Biochemist: The target is the riboflavin biosynthesis protein RibT from Sinobaca.

Target sequence: MFMKFKPAQRKIAMGLLSYTPEEKSIKLLLETVQKYETESSWELFLWKEKEDIVGVIGIVNETENTVRLQHLCINPSYRGEGLGRKMVEVMQQRLQKNMVPSDAVKSFLESCQQEETQST

Starting minibinder: NPPGVLSKDQEENARIFIELLRELKEDTTLPVANKRNFLAMITRMLEKYVEVKGGAGTKSGRMYNEIASAFYKRTATVDEIIDMQVDLFEELLQ

Backbone model:
């Protein structure tokens, strides 16, 4: 279940976002979190399973009809259970927009879209 | 930077980590799994600081090895790992 990121959850977001290769230092990670806190086009959502926040999805609104998937990070203990695919599916249904990947998530997002749609 | 000396940026970052760790210890609402993710992040980032100080054969290196072992083998509590990480950052700043 998604909940919108709030500044009080900063350390949760940092811990999960740190699994992305682009977030190599604490200063860069804080800068990324600050974008989600202050820039209106940057939105971060937390995924809760029971009592635990186990994943984050970050999007950037690029146009009226297009969002970029900027971050998709999941607690390693919850990987391999299809959670990343579920998070993408739920977010796509919620936004009703065309979702395009950043470089870091490109392979994963394309994998999700291929399984939903058989190419013909 | 000269060998064995943290840069000014690294010193500033170490102080940021200490502040964040102390805030984490005081936070009673954050689930253990999320605290562990934060501590895993810091353990990964600590390795670079220890390398600057001379690596495994130094006091900082031995402190780091104890933290990594206790964290990944789960032989210490979250609060104990927090205290150990703070102690290591303080050692690195000396």
């Amino acid at each position: 279940m998604f909940m919108k990121f709030k500044p009080a959850q900063r350390k949760i977001a940092m811990g999960l976002l740190s699994y992305t290769p682009e977030e190599k230092s604490i200063k860069l990670l804080l800068e990324t979190v600050q974008k989600y806190e202050t820039e209106s086009s940057w939105e971060l959502f937390l995924w809760k399973e029971k009592e635990d926040i186990v994943g984050v999805i970050g999007i950037v609104n690029e146009t009226e009809n297009t969002v970029r998937l900027q971050h998709l990070c999941i607690n390693p203990s919850y990987r391999g259970e299809g959670l990343g695919r579920k998070m993408v599916e739920v977010m796509q249904q919620r936004l009703q927009k065309n979702m395009v990947p950043s470089d870091a998530v490109k392979s994963f997002l394309e994998s999700c879209q291929q399984e939903e749609t058989q190419s013909t | 930077n000269p060998p064995g000396v943290l840069s000014k940026d690294q010193e500033e970052n170490a102080r940021i980590f200490i502040e964040l760790l102390r805030e984490l210890k005081e936070d009673t609402t954050l689930p253990v799994a999320n605290k562990r993710n934060f501590l895993a992040m810091i353990t990964r980032m600590l390795e670079k600081y220890v390398e600057v100080k001379g690596g495994a054969g130094t006091k900082s290196g031995r402190m780091y090895n104890e933290i990594a072992s206790a964290f990944y083998k789960r032989t210490a509590t979250v609060d104990e790992i927090i205290d150990m990480q703070v102690d290591l950052f303080e050692e690195l700043l000396q």

Structural biologist: Every structure and effect here is a computational prediction, with no experiment to confirm it.

Biochemist: Assess whether changing binder Val86 to Ile damages binding to the target.

Structural biologist: It doesn't; predicted binding improves. Neither side chain makes lasting contact with RibT from this spot in helix 4. The extra carbon may help the binder's own packing, but the interface offers no explanation. This variant becomes the template for further mutations.

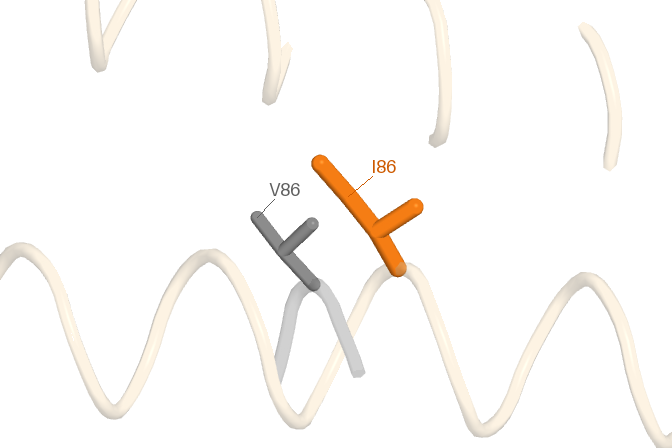
Binder Val86 to Ile, with the old side chain gray and the new one orange; target residues, blue in close-ups, are too distant to appear. In every panel, a dashed line is a polar contact in that particular model; a bond that most other predictions lack is treated as absent in the text.

Biochemist: Is the variant with Leu30 to His and Asn37 to Val a weaker or stronger partner?

Structural biologist: Stronger, the prediction suggests. In the binder's loop, His30 keeps leucine's contact with target Ile12, reaches Gln9 and hydrogen-bonds to the backbone of Ala8. In helix 2, Asn37 only grazes target Gly15 and Asn75, whereas valine nestles against Ile12, Gly15 and Leu16, a nonpolar patch that should suit it. Either mutation could be responsible, and both join the template.

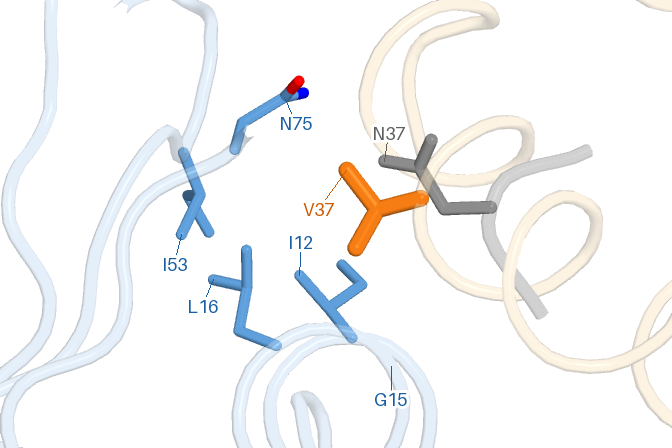
Binder Asn37 to Val, with target Ile12, Gly15, Leu16, Ile53 and Asn75.

Biochemist: Should I expect Leu20 to Met with Arg44 to Lys to leave binding intact, or change it?

Structural biologist: Expect a large change for the worse. Leu20, in helix 1, lies against target Lys11 and Ile26; methionine trades Ile26 for Met14. Arg44, in helix 2, hydrogen-bonds to target Ser18 and rests on Tyr19, but the shorter lysine hardly reaches either. Binder Asp9, Asn13 and Ile16 also lose target Lys27. I can't divide the blame between the mutations, and neither is kept.

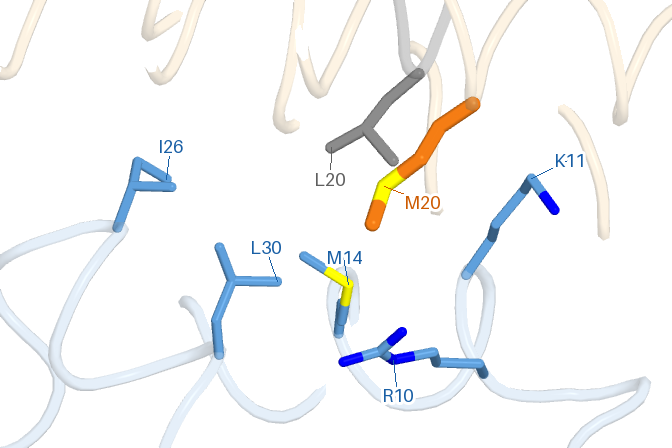
Binder Leu20 to Met, with target Arg10, Lys11, Met14, Ile26 and Leu30.

Biochemist: Tighter or looser binding after Tyr49 to Leu?

Structural biologist: Looser, as modelled. Neither residue at this helix 2 position holds on to RibT, yet binder Asp9, Asn13 and Ile16 lose their contacts with target Lys27. Perhaps the aromatic ring helps position helix 1 from within the binder. Tyr49 stays.

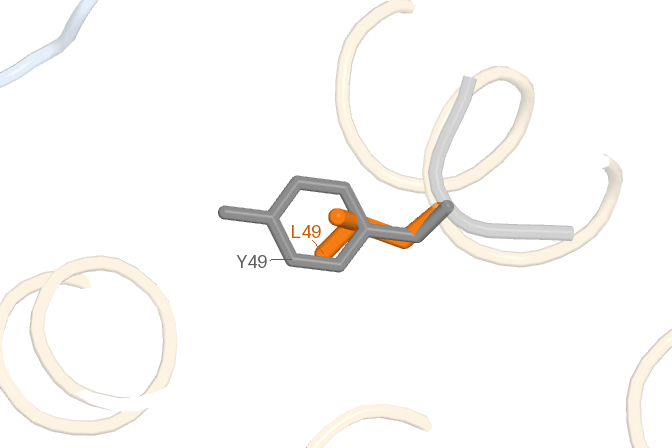
Binder Tyr49 to Leu, with no target residue near enough to draw.

Biochemist: Is Glu12 to Trp with Phe38 to Met harmful or helpful to the complex?

Structural biologist: Very harmful, by prediction. In the template, Glu12 in helix 1 forms a salt bridge with target Lys27, and Phe38 in helix 2 leans on target Lys11. The mutations remove that negative charge and that ring together. The variant cannot be placed reliably on RibT, so I can't describe its contacts, and it is dropped.

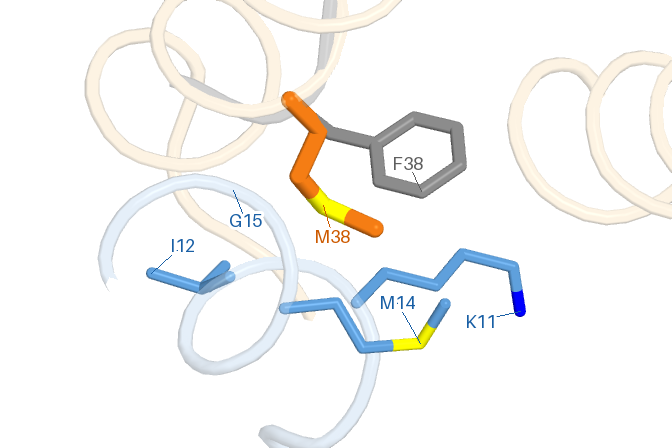
Binder Phe38 to Met, with the variant overlaid on the template's pose beside target Lys11, Ile12, Met14 and Gly15.

Biochemist: Assess whether Val37 to Lys damages binding.

Structural biologist: It does; predicted binding suffers badly. Lysine keeps target Ile12 and Leu16, touches Asn75, and gains a salt bridge to Asp52 and a hydrogen bond to the Ile53 backbone. But it gives up Gly15, while binder helix 1 loses contacts with target Ile26 and Lys27. I infer that a compact nonpolar residue seats the binder better, and that the new polar bonds don't compensate. Val37 remains.

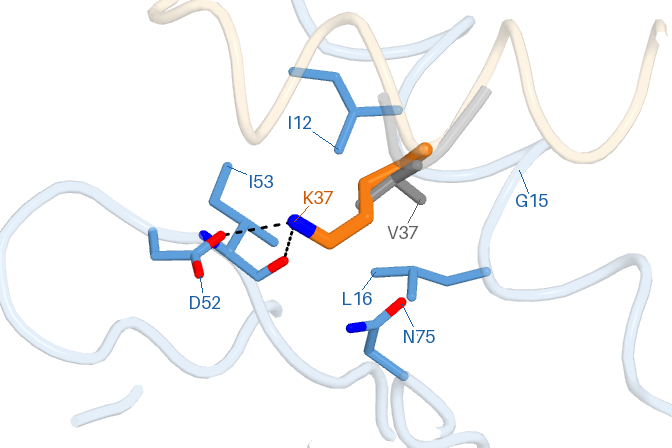
Binder Val37 to Lys, with target Ile12, Gly15, Leu16, Asp52, Ile53 and Asn75.

Biochemist: Is Phe38 to Met, on its own, a weaker or stronger partner?

Structural biologist: Much weaker, it appears from the prediction. Methionine still touches target Lys11, but binder Leu20 loses that residue and binder Asn34 no longer packs against target Ile53. The rigid ring may brace neighboring contacts in a way a flexible chain cannot. This mutation could be enough to account for the earlier loss alongside Glu12 to Trp. Phe38 stays.

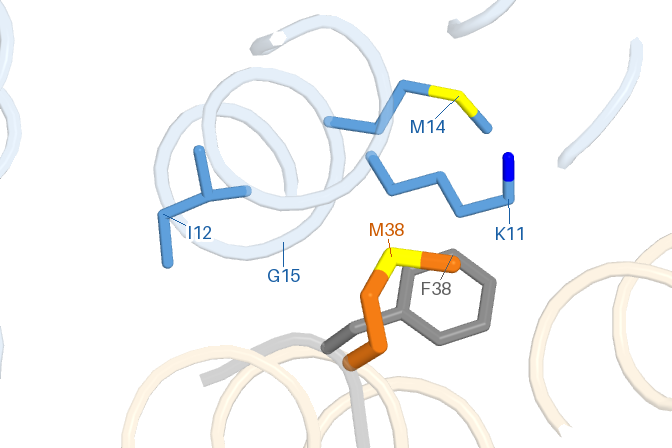
Binder Phe38 to Met, with target Lys11, Ile12, Met14 and Gly15.

Biochemist: Should I expect Asn13 to Thr with Leu24 to Gln to preserve binding, or change it?

Structural biologist: Change it, for the worse, in the prediction. Both sit in helix 1. Asn13 touches target Ile26 and Lys27, whereas threonine reaches only Ile26. Gln24 still meets target Lys11, though a polar amide may suit its hydrocarbon stem less than leucine does. Binder Asp9 and Ile16 also lose Lys27, and Leu20 shifts from target Ile26 to Met14. Either mutation may be at fault; the template stands.

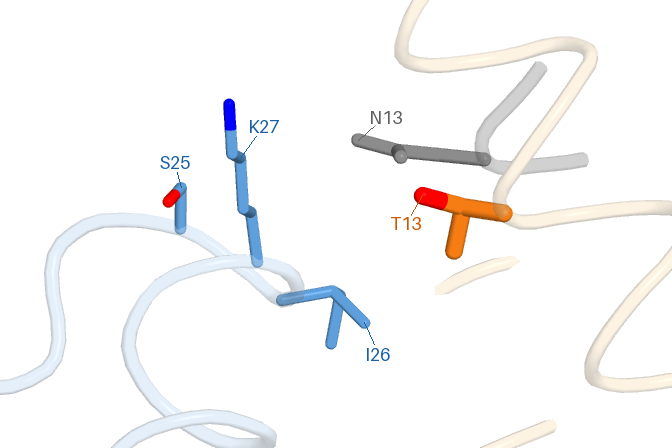
Binder Asn13 to Thr, with target Ser25, Ile26 and Lys27.

Biochemist: Tighter or looser after Asn34 to Ser?

Structural biologist: Far looser, as computed. Asn34, in helix 2, touches target Ile12 and Ile53 and hydrogen-bonds to the backbone of Ile53, which lies in a strand. Serine retains only Ile12, so it may be too small to fill this site. It isn't adopted.

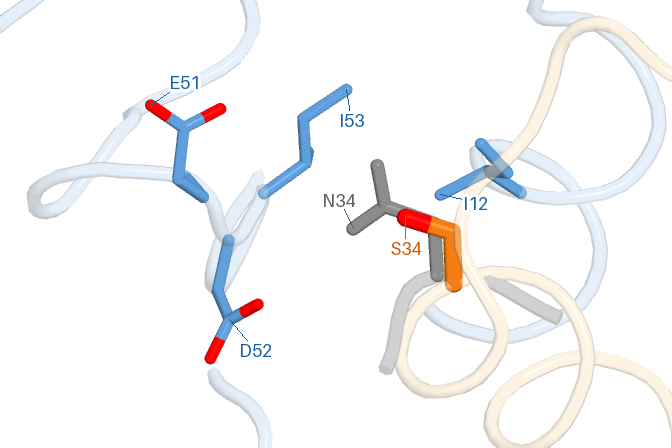
Binder Asn34 to Ser, with target Ile12, Glu51, Asp52 and Ile53.

Biochemist: Is Asn34 to Asp harmful or helpful?

Structural biologist: Neither; it is predicted to be roughly neutral. Like serine, aspartate keeps target Ile12 and loses both interactions with Ile53, so that hydrogen bond alone cannot explain serine's penalty. Aspartate's asparagine-like size may matter, and binder Lys48 also moves away from the like charge of target Lys24, but the contacts don't settle it. The template keeps Asn34.

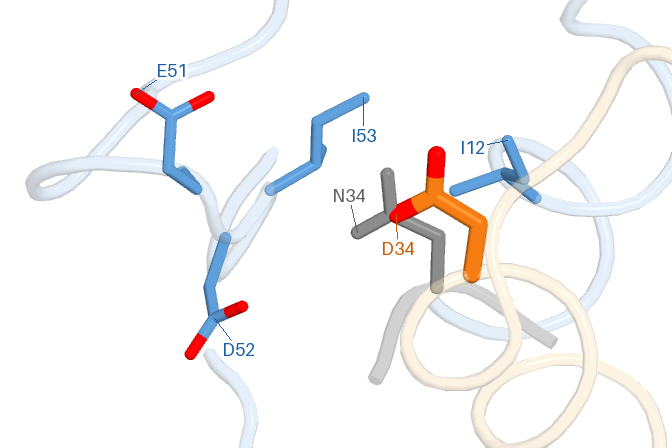
Binder Asn34 to Asp, with target Ile12, Glu51, Asp52 and Ile53.

Biochemist: Assess whether Glu12 to Tyr damages binding.

Structural biologist: It does; modelled binding suffers. Uncharged tyrosine cannot replace the salt bridge to target Lys27 and finds no lasting partner. Binder Asp9, Asn13 and Ile16 let go of Lys27 too, suggesting that glutamate helps hold that lysine against helix 1. Glu12 stays.

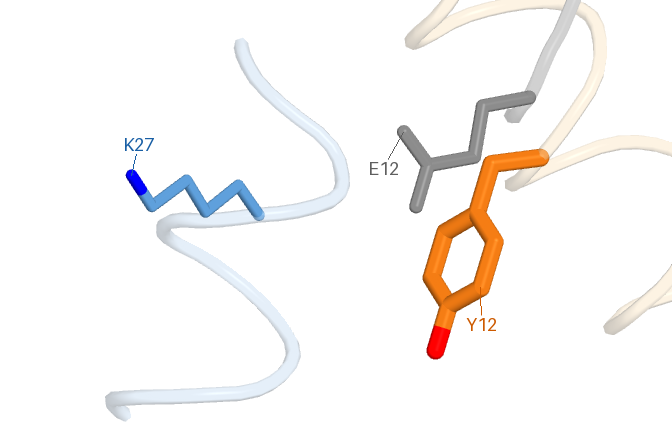
Binder Glu12 to Tyr, with target Lys27.

Biochemist: Is the Glu12 to Arg variant a weaker or stronger partner?

Structural biologist: Weaker, by prediction. Arginine puts a positive charge near target Lys27, and the same group of contacts disappears. Binder Phe17 and Phe38 pick up target Met14, apparently without making up the difference. Since tyrosine also loses ground, the missing negative charge is a likelier common cause than repulsion. The template is unchanged.

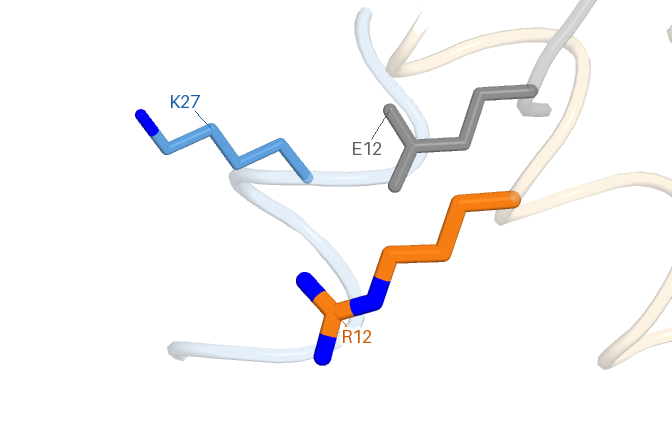
Binder Glu12 to Arg, with target Lys27.

Biochemist: Should I expect Phe38 to Trp with Met45 to Gln to leave binding intact, or change it?

Structural biologist: Expect it to become much worse. In the template, Phe38 rests on target Lys11, while Met45, further along helix 2, only brushes target Lys24, Ser25 and Leu29. The variant has no trustworthy bound arrangement. Tryptophan might crowd the site, or glutamine might disturb nonpolar packing, but I can't tell which. Both are discarded.

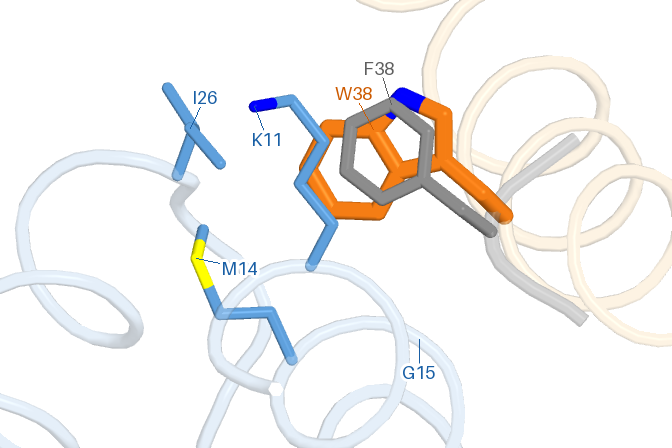
Binder Phe38 to Trp, with target Lys11, Met14, Gly15 and Ile26.

Biochemist: Tighter or looser after Pro31 to Thr?

Structural biologist: Tighter, as predicted. Proline in this binder loop just skims target Glu51, and threonine skims both Glu51 and Asp52. Such faint contacts explain little, though a more flexible, polar residue may help the loop settle beside those acids. Thr31 enters the template.

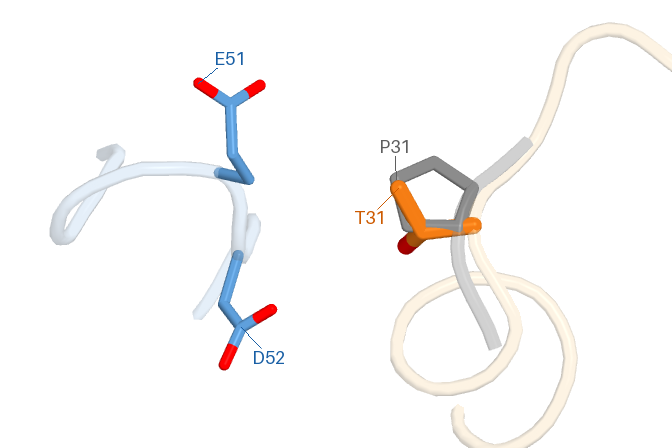
Binder Pro31 to Thr, with target Glu51 and Asp52.

Biochemist: Is Glu47 to Lys harmful or helpful?

Structural biologist: Neither; computed binding is about the same. Neither residue engages RibT from this helix 2 position, which probably explains why reversing the charge matters so little. Glu47 is retained.

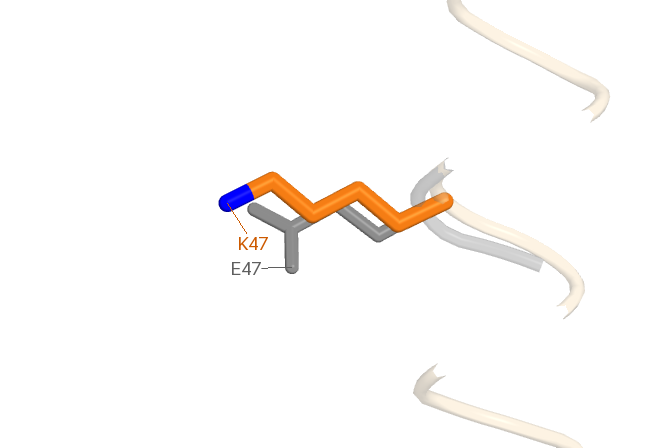
Binder Glu47 to Lys, with no target residue near enough to draw.

Biochemist: Assess whether Met41 to Phe damages binding.

Structural biologist: It does; predicted binding declines. Met41, in helix 2, lies across target Met14, Gly15 and Ser18. The ring gives up Met14 and reaches Ile26 and Leu29, while binder Asp9, Asn13 and Ile16 lose target Lys27. Its bulk may nudge helix 1 out of place where pliable methionine fits. Met41 stays.

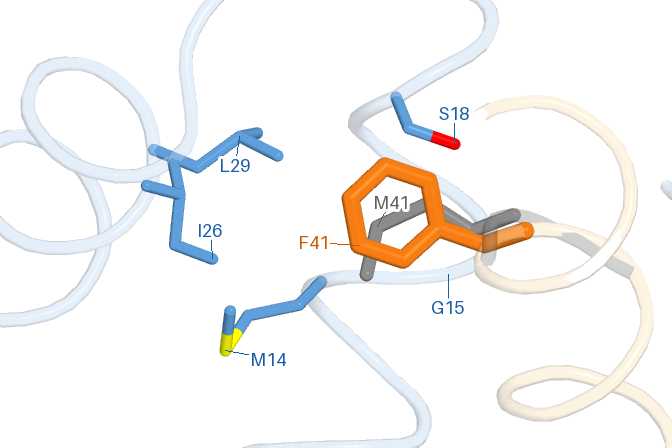
Binder Met41 to Phe, with target Met14, Gly15, Ser18, Ile26 and Leu29.

Biochemist: Is Phe38 to Leu a weaker or stronger partner?

Structural biologist: Weaker in the prediction, though less so than methionine. Leucine still meets target Lys11, whose salt bridge switches from binder Glu23 to Asp27. Binder His30 loses its hydrogen bond to target Ala8, and Leu20 swaps target Ile26 for Met14. Again, touching Lys11 seems insufficient; the ring's shape probably supports the surrounding interface. Phe38 is kept.

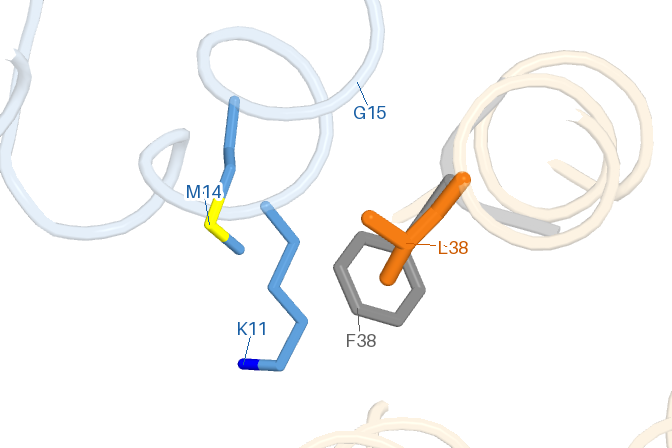
Binder Phe38 to Leu, with target Lys11, Met14 and Gly15.

Biochemist: Which design comes out best overall?

Structural biologist: The template carrying Leu30 to His, Pro31 to Thr, Asn37 to Val and Val86 to Ile. It is predicted to bind far better than the starting design, with a confidently modelled interface.

Final sequence: NPPGVLSKDQEENARIFIELLRELKEDTTHTVANKRVFLAMITRMLEKYVEVKGGAGTKSGRMYNEIASAFYKRTATVDEIIDMQIDLFEELLQ

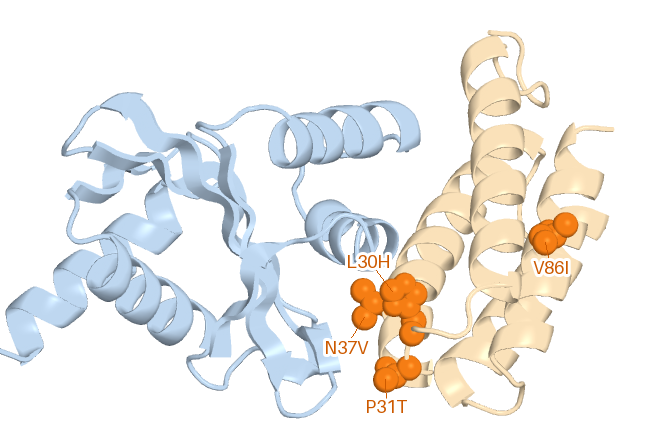
The final complex, with the target pale blue, the binder pale orange and side chains that differ from the start as orange spheres.

Biochemist: What does this target want from a binder?

Structural biologist: The predictions favor a helix 1 that surrounds target Ile26 and Lys27. Binder Asp9 and Glu12 supply negative charge, while Asn13, Ile16, Phe17 and Leu20 supply packing. Binder Leu20, Glu23 and Leu24 hold target Lys11.

On binder helix 2, they favor compact, nonpolar Val37 against target Ile12, Gly15 and Leu16, the Phe38 ring against Lys11, and flexible Met41 across Met14, Gly15 and Ser18. Position 34 does well with asparagine or aspartate. Arg44 bonding to target Ser18 and His30 bonding to target Ala8 belong to the best design, though neither is varied alone. Thr31 and Ile86 help for reasons the contacts leave unclear.

The predictions argue against losing the acid at binder position 12, serine at 34, lysine at 37, methionine or leucine at 38, and phenylalanine at 41. Even replacing Tyr49, which has no lasting contact with RibT, can be costly. New contacts are a poor guide when existing ones, particularly around target Lys27, are lost in exchange.